Q: A lone glutamate sits among the arginines and lysines of this site on ribonuclease P protein component 2, from the TACK group.

The target sequence is: MPIRVKRRYIAVKIDSEATSSSKDFMKALWDSLIKLFGEYGASKTGATLIEYQDEEKTAIIRVFHKEVETVRAALATITKINDKPATAHVIKVSGTLRALKNKLKATKKRST

The starting minibinder, 82 residues long, is: QSIEELYNPAYLQKAKNLYKSVDGSPEEIAEAEKYFDKLIDMAYDQAEIEEEAGNYQKADRYDNMGDDLYELQREFKQKLKQ

What kind of evidence is there about the pair?

A: Every structure and binding outcome is computed from a model of the interface, not measured. Each mutant is compared with the reference, meaning the best design so far, and every swap is in the binder.

Q: What does N8D do?

A: N8 lies in a loop, and its contacts are unknown because the starting design has no reliable placement on the target. Predicted binding is about the same. The mutant cannot be placed with confidence either, so the start remains the reference.

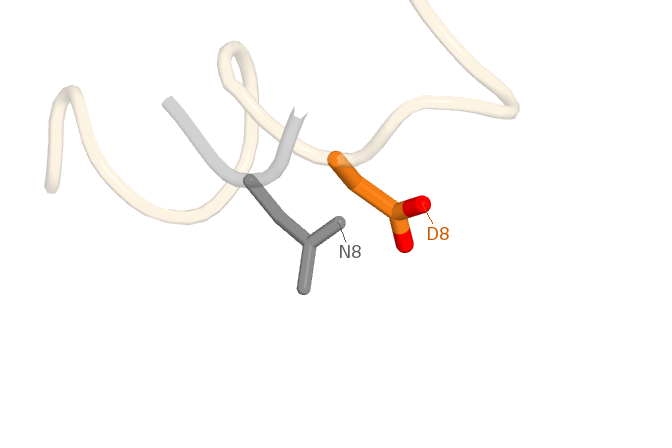
N8D, with the old side chain gray and the new one orange; target residues, blue in these close-ups, are too distant to appear here. In every panel, a dashed line is a polar contact in that particular model; the text follows the consensus of the predictions, so the two can differ.

Q: What about E51D with A59M?

A: E51 is in helix 2 and A59 in helix 3, both without known partners. This mutant is predicted to bind more tightly and becomes the reference. It has a defined pose, where D51 rests against target T96 and forms a salt bridge with R98, while M59 lies against target R98 and A99. An acid for the arginine's charge and a nonpolar chain for its stem plausibly work together, but neither swap can be credited alone.

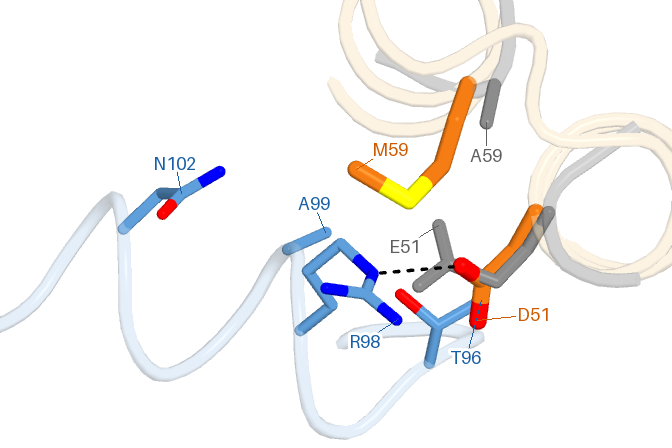
E51D and A59M with target T96, R98, A99 and N102.

Q: And A47G, in helix 2?

A: A47 only grazes target T96. With glycine, the binder is predicted to bind more tightly, and the swap is kept. G47 grazes T96 just as lightly, so the contacts do not explain the gain.

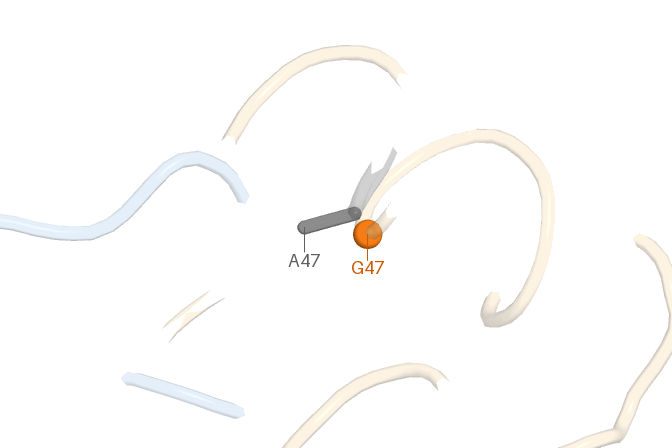
A47G, with no target residue near enough to draw.

Q: How does D45Q fare?

A: D45, in helix 2, lies against target K6 and forms salt bridges with K6 and R8. The mutant is predicted to bind more weakly, so D45 stays. Q45 merely brushes K6. Losing the charge pairing is a likely cost in this reference, where the aspartate also reaches R8.

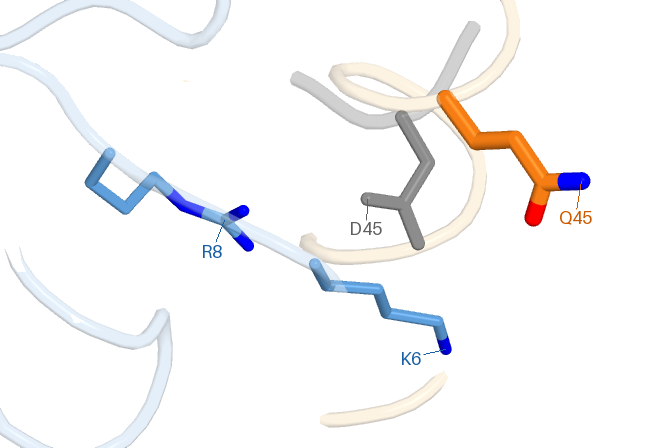
D45Q with target K6 and R8.

Q: What happens with Y19F?

A: Y19 sits in helix 1 and has no lasting contact with the target. Predicted binding hardly changes, and the reference stands. F19 makes no stable contact either, so the interface presumably has no use for that hydroxyl.

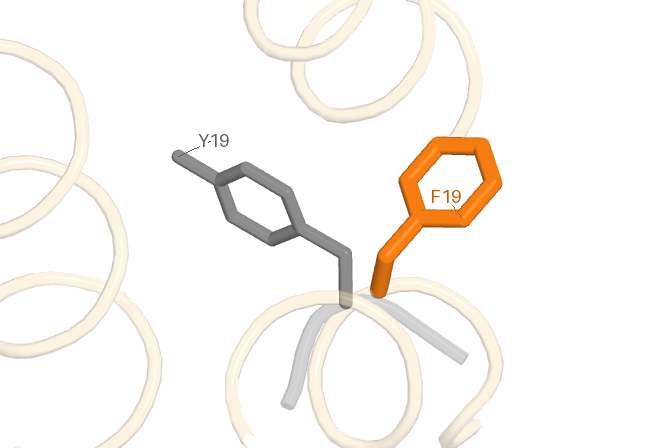
Y19F, with no target residue in drawing range.

Q: And Y70W, in helix 3?

A: Y70 hydrogen-bonds to target E69, the lone glutamate, and leans on both E69 and R72. The prediction is essentially level, and tyrosine stays. W70 keeps the bond to E69 and the contact with R72, which suggests that another aromatic hydrogen-bond donor can do much the same job.

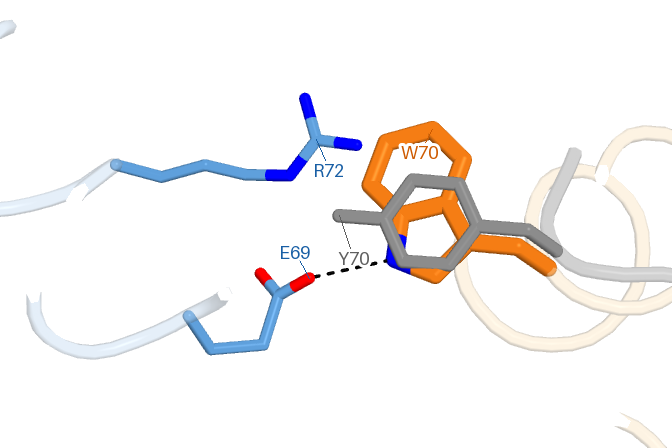
Y70W with target E69 and R72.

Q: What comes of D67S?

A: D67, in helix 3, forms a salt bridge with target K103. The serine mutant is predicted to bind more tightly and takes over as the reference. S67 hydrogen-bonds to the backbone of target V93, a strand residue, and binder Y44 now does too. Binder D60 gains contact with target N102, and binder N64 bonds to target K103. Meanwhile, binder D45 loses its bridge to target R8, and binder Y70 stops leaning on target R72. A small polar side chain may let the helices settle against the strand, outweighing the lost charge pairs.

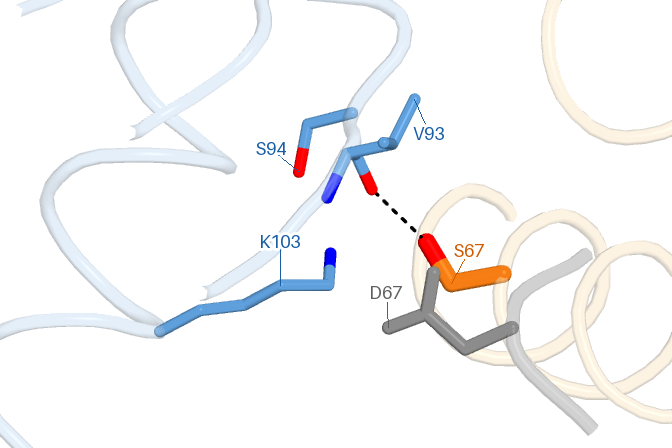
D67S with target V93, S94 and K103.

Q: What about D37E?

A: D37 is in helix 2, without a consistent target partner. Binding is predicted to be much the same, and the swap is not kept. The longer acid finds no partner either, and binder D60 loses its packing against target N102 at no evident cost.

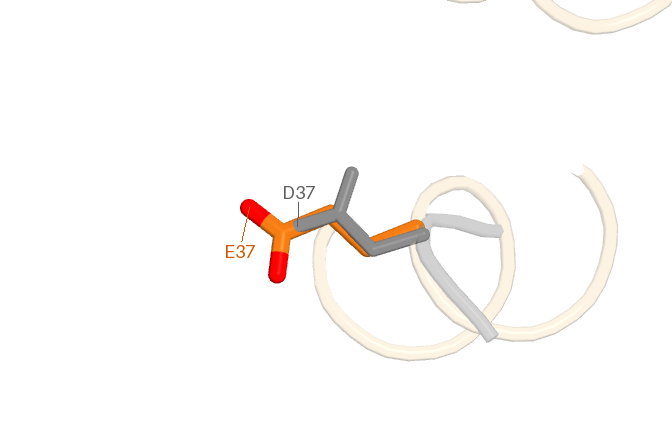
D37E, with no target residue close enough to show.

Q: How does E48Y turn out?

A: E48, in helix 2, forms a salt bridge with target R4 and touches T96. Predicted binding holds steady, so the reference keeps E48. Y48 lies against R4, and binder D41 gains a salt bridge with target K6. These new contacts may offset the lost ones.

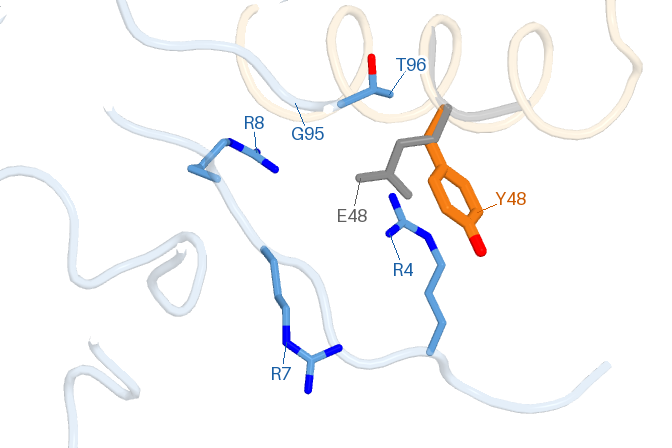
E48Y with target R4, R7, R8, G95 and T96.

Q: And Y44E, a turn earlier on that helix?

A: Y44 nestles against target R8, S94 and G95 and hydrogen-bonds to the V93 backbone. This mutant is predicted to bind far more weakly and is dropped. E44 touches R8 and forms a salt bridge with it, but leaves the V93 to G95 stretch. Binder D45, D51 and D60 also lose packing, although S67 gains a bond to target K92. Matching charge apparently cannot replace a ring that covers the surface while its hydroxyl reaches the backbone.

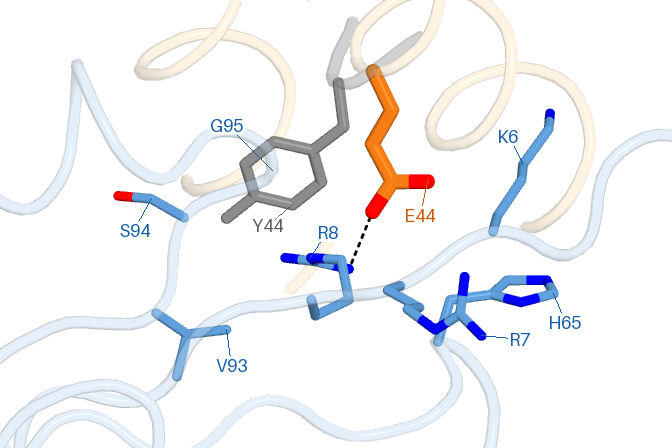
Y44E with target residues including R8, V93, S94 and G95.

Q: What does V22A do?

A: V22 is a loop residue with no persistent target contact. There is no real change in predicted binding, and the reference stays. A22 is equally uninvolved, which probably explains why trimming is tolerated.

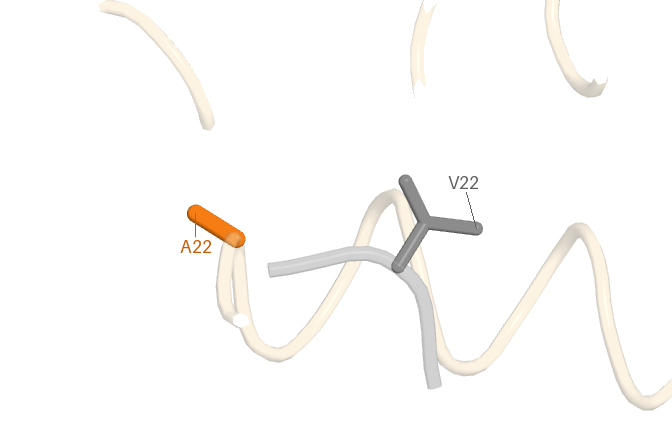
V22A, with the old binder laid onto the new pose and no target residue near enough to draw.

Q: What about E48L together with Y70S?

A: E48 pairs with target R4 and touches T96. Y70 now sits against target V68, E69 and V93, with hydrogen bonds to E69 and R72. The double mutant is predicted to bind far more weakly, and neither swap is kept. No trustworthy pose remains to give new contacts. Removing the ring at 70 is a reasonable suspect, since position 48 tolerates tyrosine, but leucine there may behave differently and the effects cannot be separated.

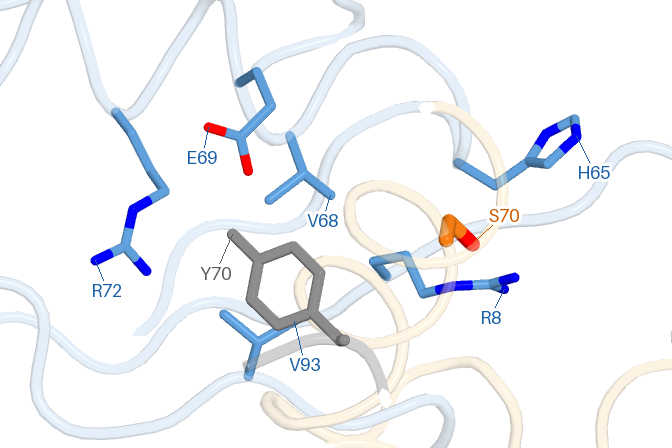
Y70S, with the mutant laid onto the earlier design's pose, beside target residues including V68, E69, R72 and V93.

Q: How does D45G fare?

A: In this reference, D45 touches and forms a salt bridge with target K6 alone. The mutant is predicted to bind about as tightly, and D45 is retained. G45 has no lasting contact, so the K6 pairing looks dispensable. D45Q may differ because it also gives up a bridge to target R8, which this reference already lacks.

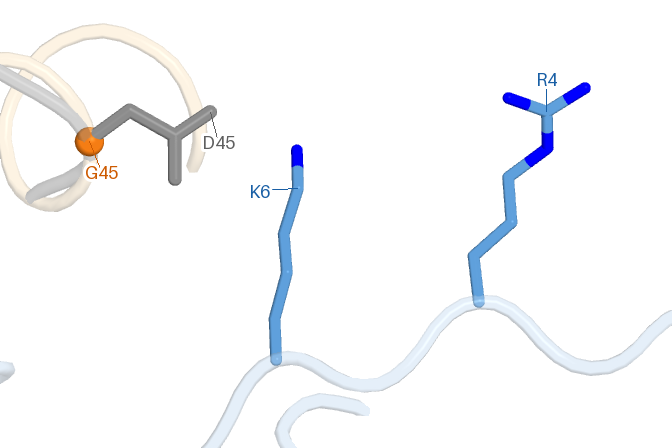
D45G with target R4 and K6.

Q: What happens when N8D, Y19F, V22A and E52Y are combined?

A: None of the old residues, including E52 in helix 2, holds a contact with the target. The combination is predicted to bind more tightly, and all four swaps enter the reference. Y52 rests on target M1 and P2, the other three remain out of contact, and binder D60 loses its packing against target N102. E52Y is the likeliest cause, since its ring meets nonpolar side chains and the others are each neutral alone, though in earlier references.

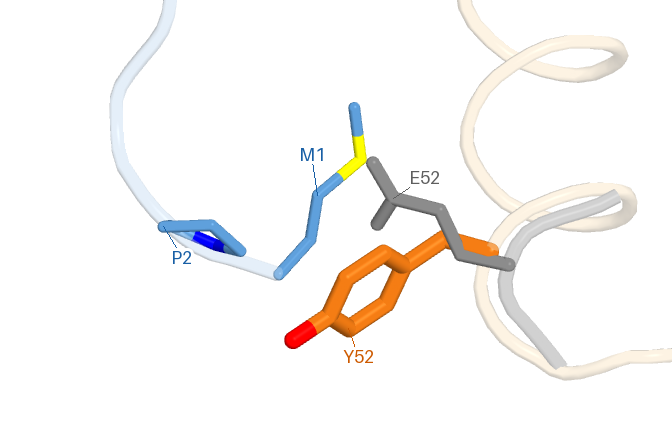
E52Y with target M1 and P2.

Q: And Y52E, Y56P, D63A and R74Y together?

A: Y52 rests on target M1 and P2. In helix 3, Y56 touches and hydrogen-bonds to target R98. D63 fits against target S94 and A99, bonds to S94 and the G95 backbone, and forms a salt bridge with K103. R74 pairs with target E69 and lies against the like-charged R72.

The mutant is predicted to bind far more weakly and is set aside. E52 and P56 hold no target contacts, A63 only skims target S94, T96 and A99, and Y74 keeps just the R72 contact. Binder E48 loses a bridge to target R8, and binder Y70 its packing on target E69. Proline may also disturb the helix, but no single swap can take the blame.

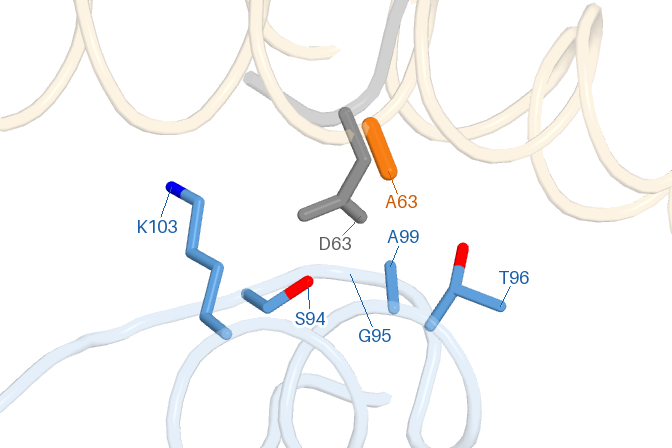
D63A, one of the four swaps, with target S94, G95, T96, A99 and K103.

Q: What does M59Q do?

A: M59 lies against target R98 and A99. With glutamine, the binder is predicted to bind more weakly, so methionine stays. Q59 still touches R98 and adds a hydrogen bond to target T96, but loses A99. Nonpolar contact with this target helix seems to be worth more than the added bond.

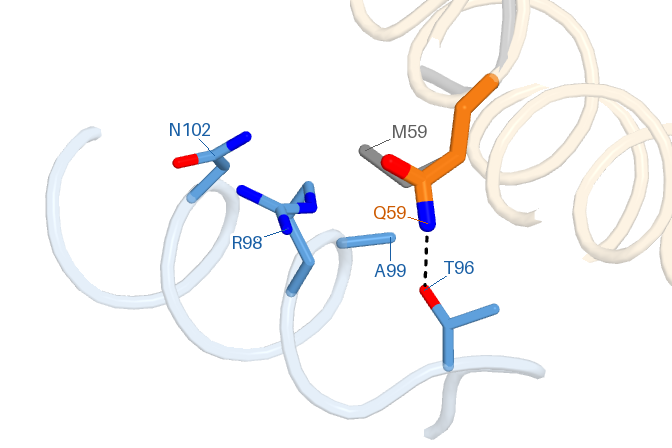
M59Q with target T96, R98, A99 and N102.

Q: What about D63A by itself?

A: D63 has its bonds to target S94 and G95, its bridge to K103 and its packing against S94 and A99. The single mutant is predicted to bind more weakly and is not kept. A63 makes only glancing contact with target S94, T96 and A99. Binder N64 loses its bond to target K103, and binder E48 and Y70 lose some packing, while M59 gains contact with target T96. Aspartate probably organizes a polar network that a methyl group cannot. The drop is smaller than for the four-swap mutant containing D63A, suggesting that the other swaps add to that loss.

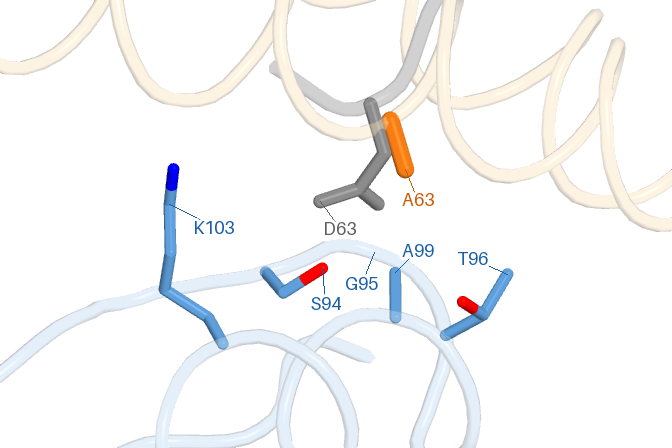
D63A alone, with target S94, G95, T96, A99 and K103.

Q: How does D41L with D63E turn out?

A: D41, in helix 2, forms a salt bridge with target R8, and D63 holds the network just described. The pair is predicted to bind far more weakly, leaving the reference unchanged. The mutant has no dependable placement on the target. Leucine cannot pair with R8, and glutamate may be too long for the aspartate's hydrogen bonds, but either or both could be responsible.

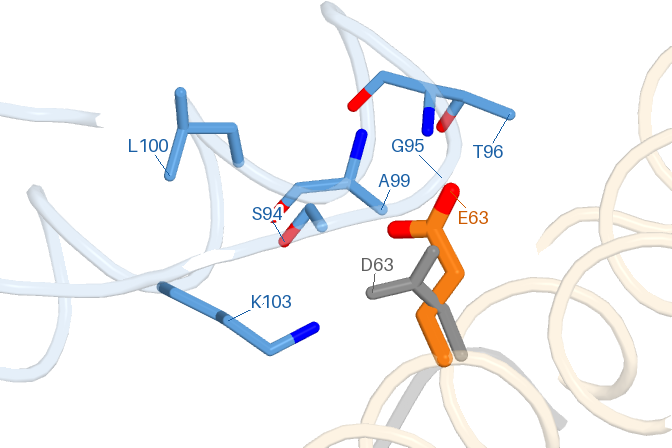
D63E, with the mutant laid onto the earlier design's pose, beside target residues including S94, G95, A99 and K103.

Q: And R74Q?

A: R74 forms a salt bridge with target E69 while pressing against the positive R72. Predicted binding is about the same, and arginine stays. Q74 hydrogen-bonds to E69, and binder E71 gains a salt bridge with target K92. These contacts, with relief from repulsion, may balance the lost charge pair.

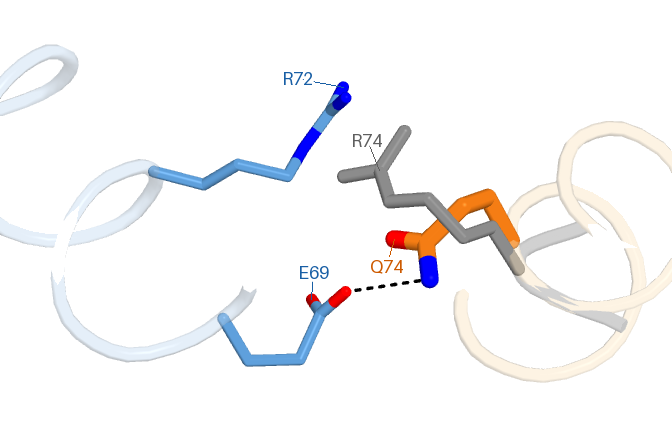
R74Q with target E69 and R72.

Q: Which design is best overall?

A: It is the reference carrying N8D, Y19F, V22A, A47G, E51D, E52Y, A59M and D67S. It is predicted to bind far more tightly than the start, through a confidently modeled interface on helices 2 and 3.

Its sequence is: QSIEELYDPAYLQKAKNLFKSADGSPEEIAEAEKYFDKLIDMAYDQGEIEDYAGNYQKMDRYDNMGSDLYELQREFKQKLKQ

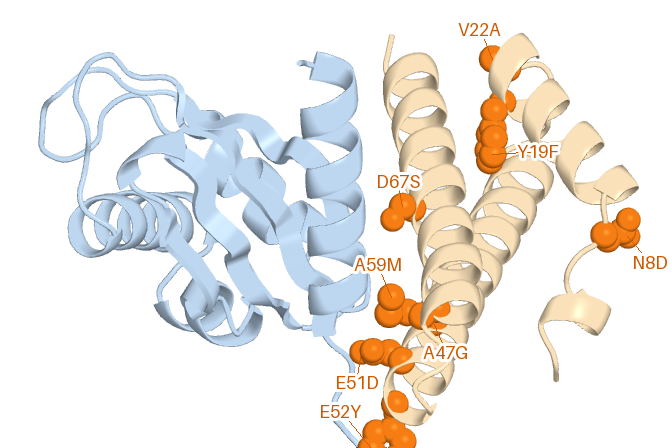
The final complex, with the target pale blue, the binder pale orange and side chains that differ from the start as orange spheres.

Q: What does this target want from a binder?

A: The predictions favor a close, hydrogen-bonded fit along target V93 to G95, with tyrosine at binder position 44, aspartate at 63 and a small polar serine at 67. Around that core, they favor nonpolar M59 against target R98 and A99, and probably aromatic residues at the edges: Y52 on target M1 and P2, and a hydrogen-bonding ring at 70 beside target E69. Binder D41, E48 and D51 pair with the target's arginines, and binder Y56 also holds R98, though none is shown to be essential alone. Glycine at 47 is favored for reasons the contacts leave open.

The swaps to avoid trade the ring at 44 for a charge, strip the acid from 63 or put glutamine at 59. Charge alone is a poor guide on this basic surface: the salt bridges at binder 48 and 74 are replaceable, the acid at 45 seems to depend on context, and giving up the one at 67 improves predicted binding.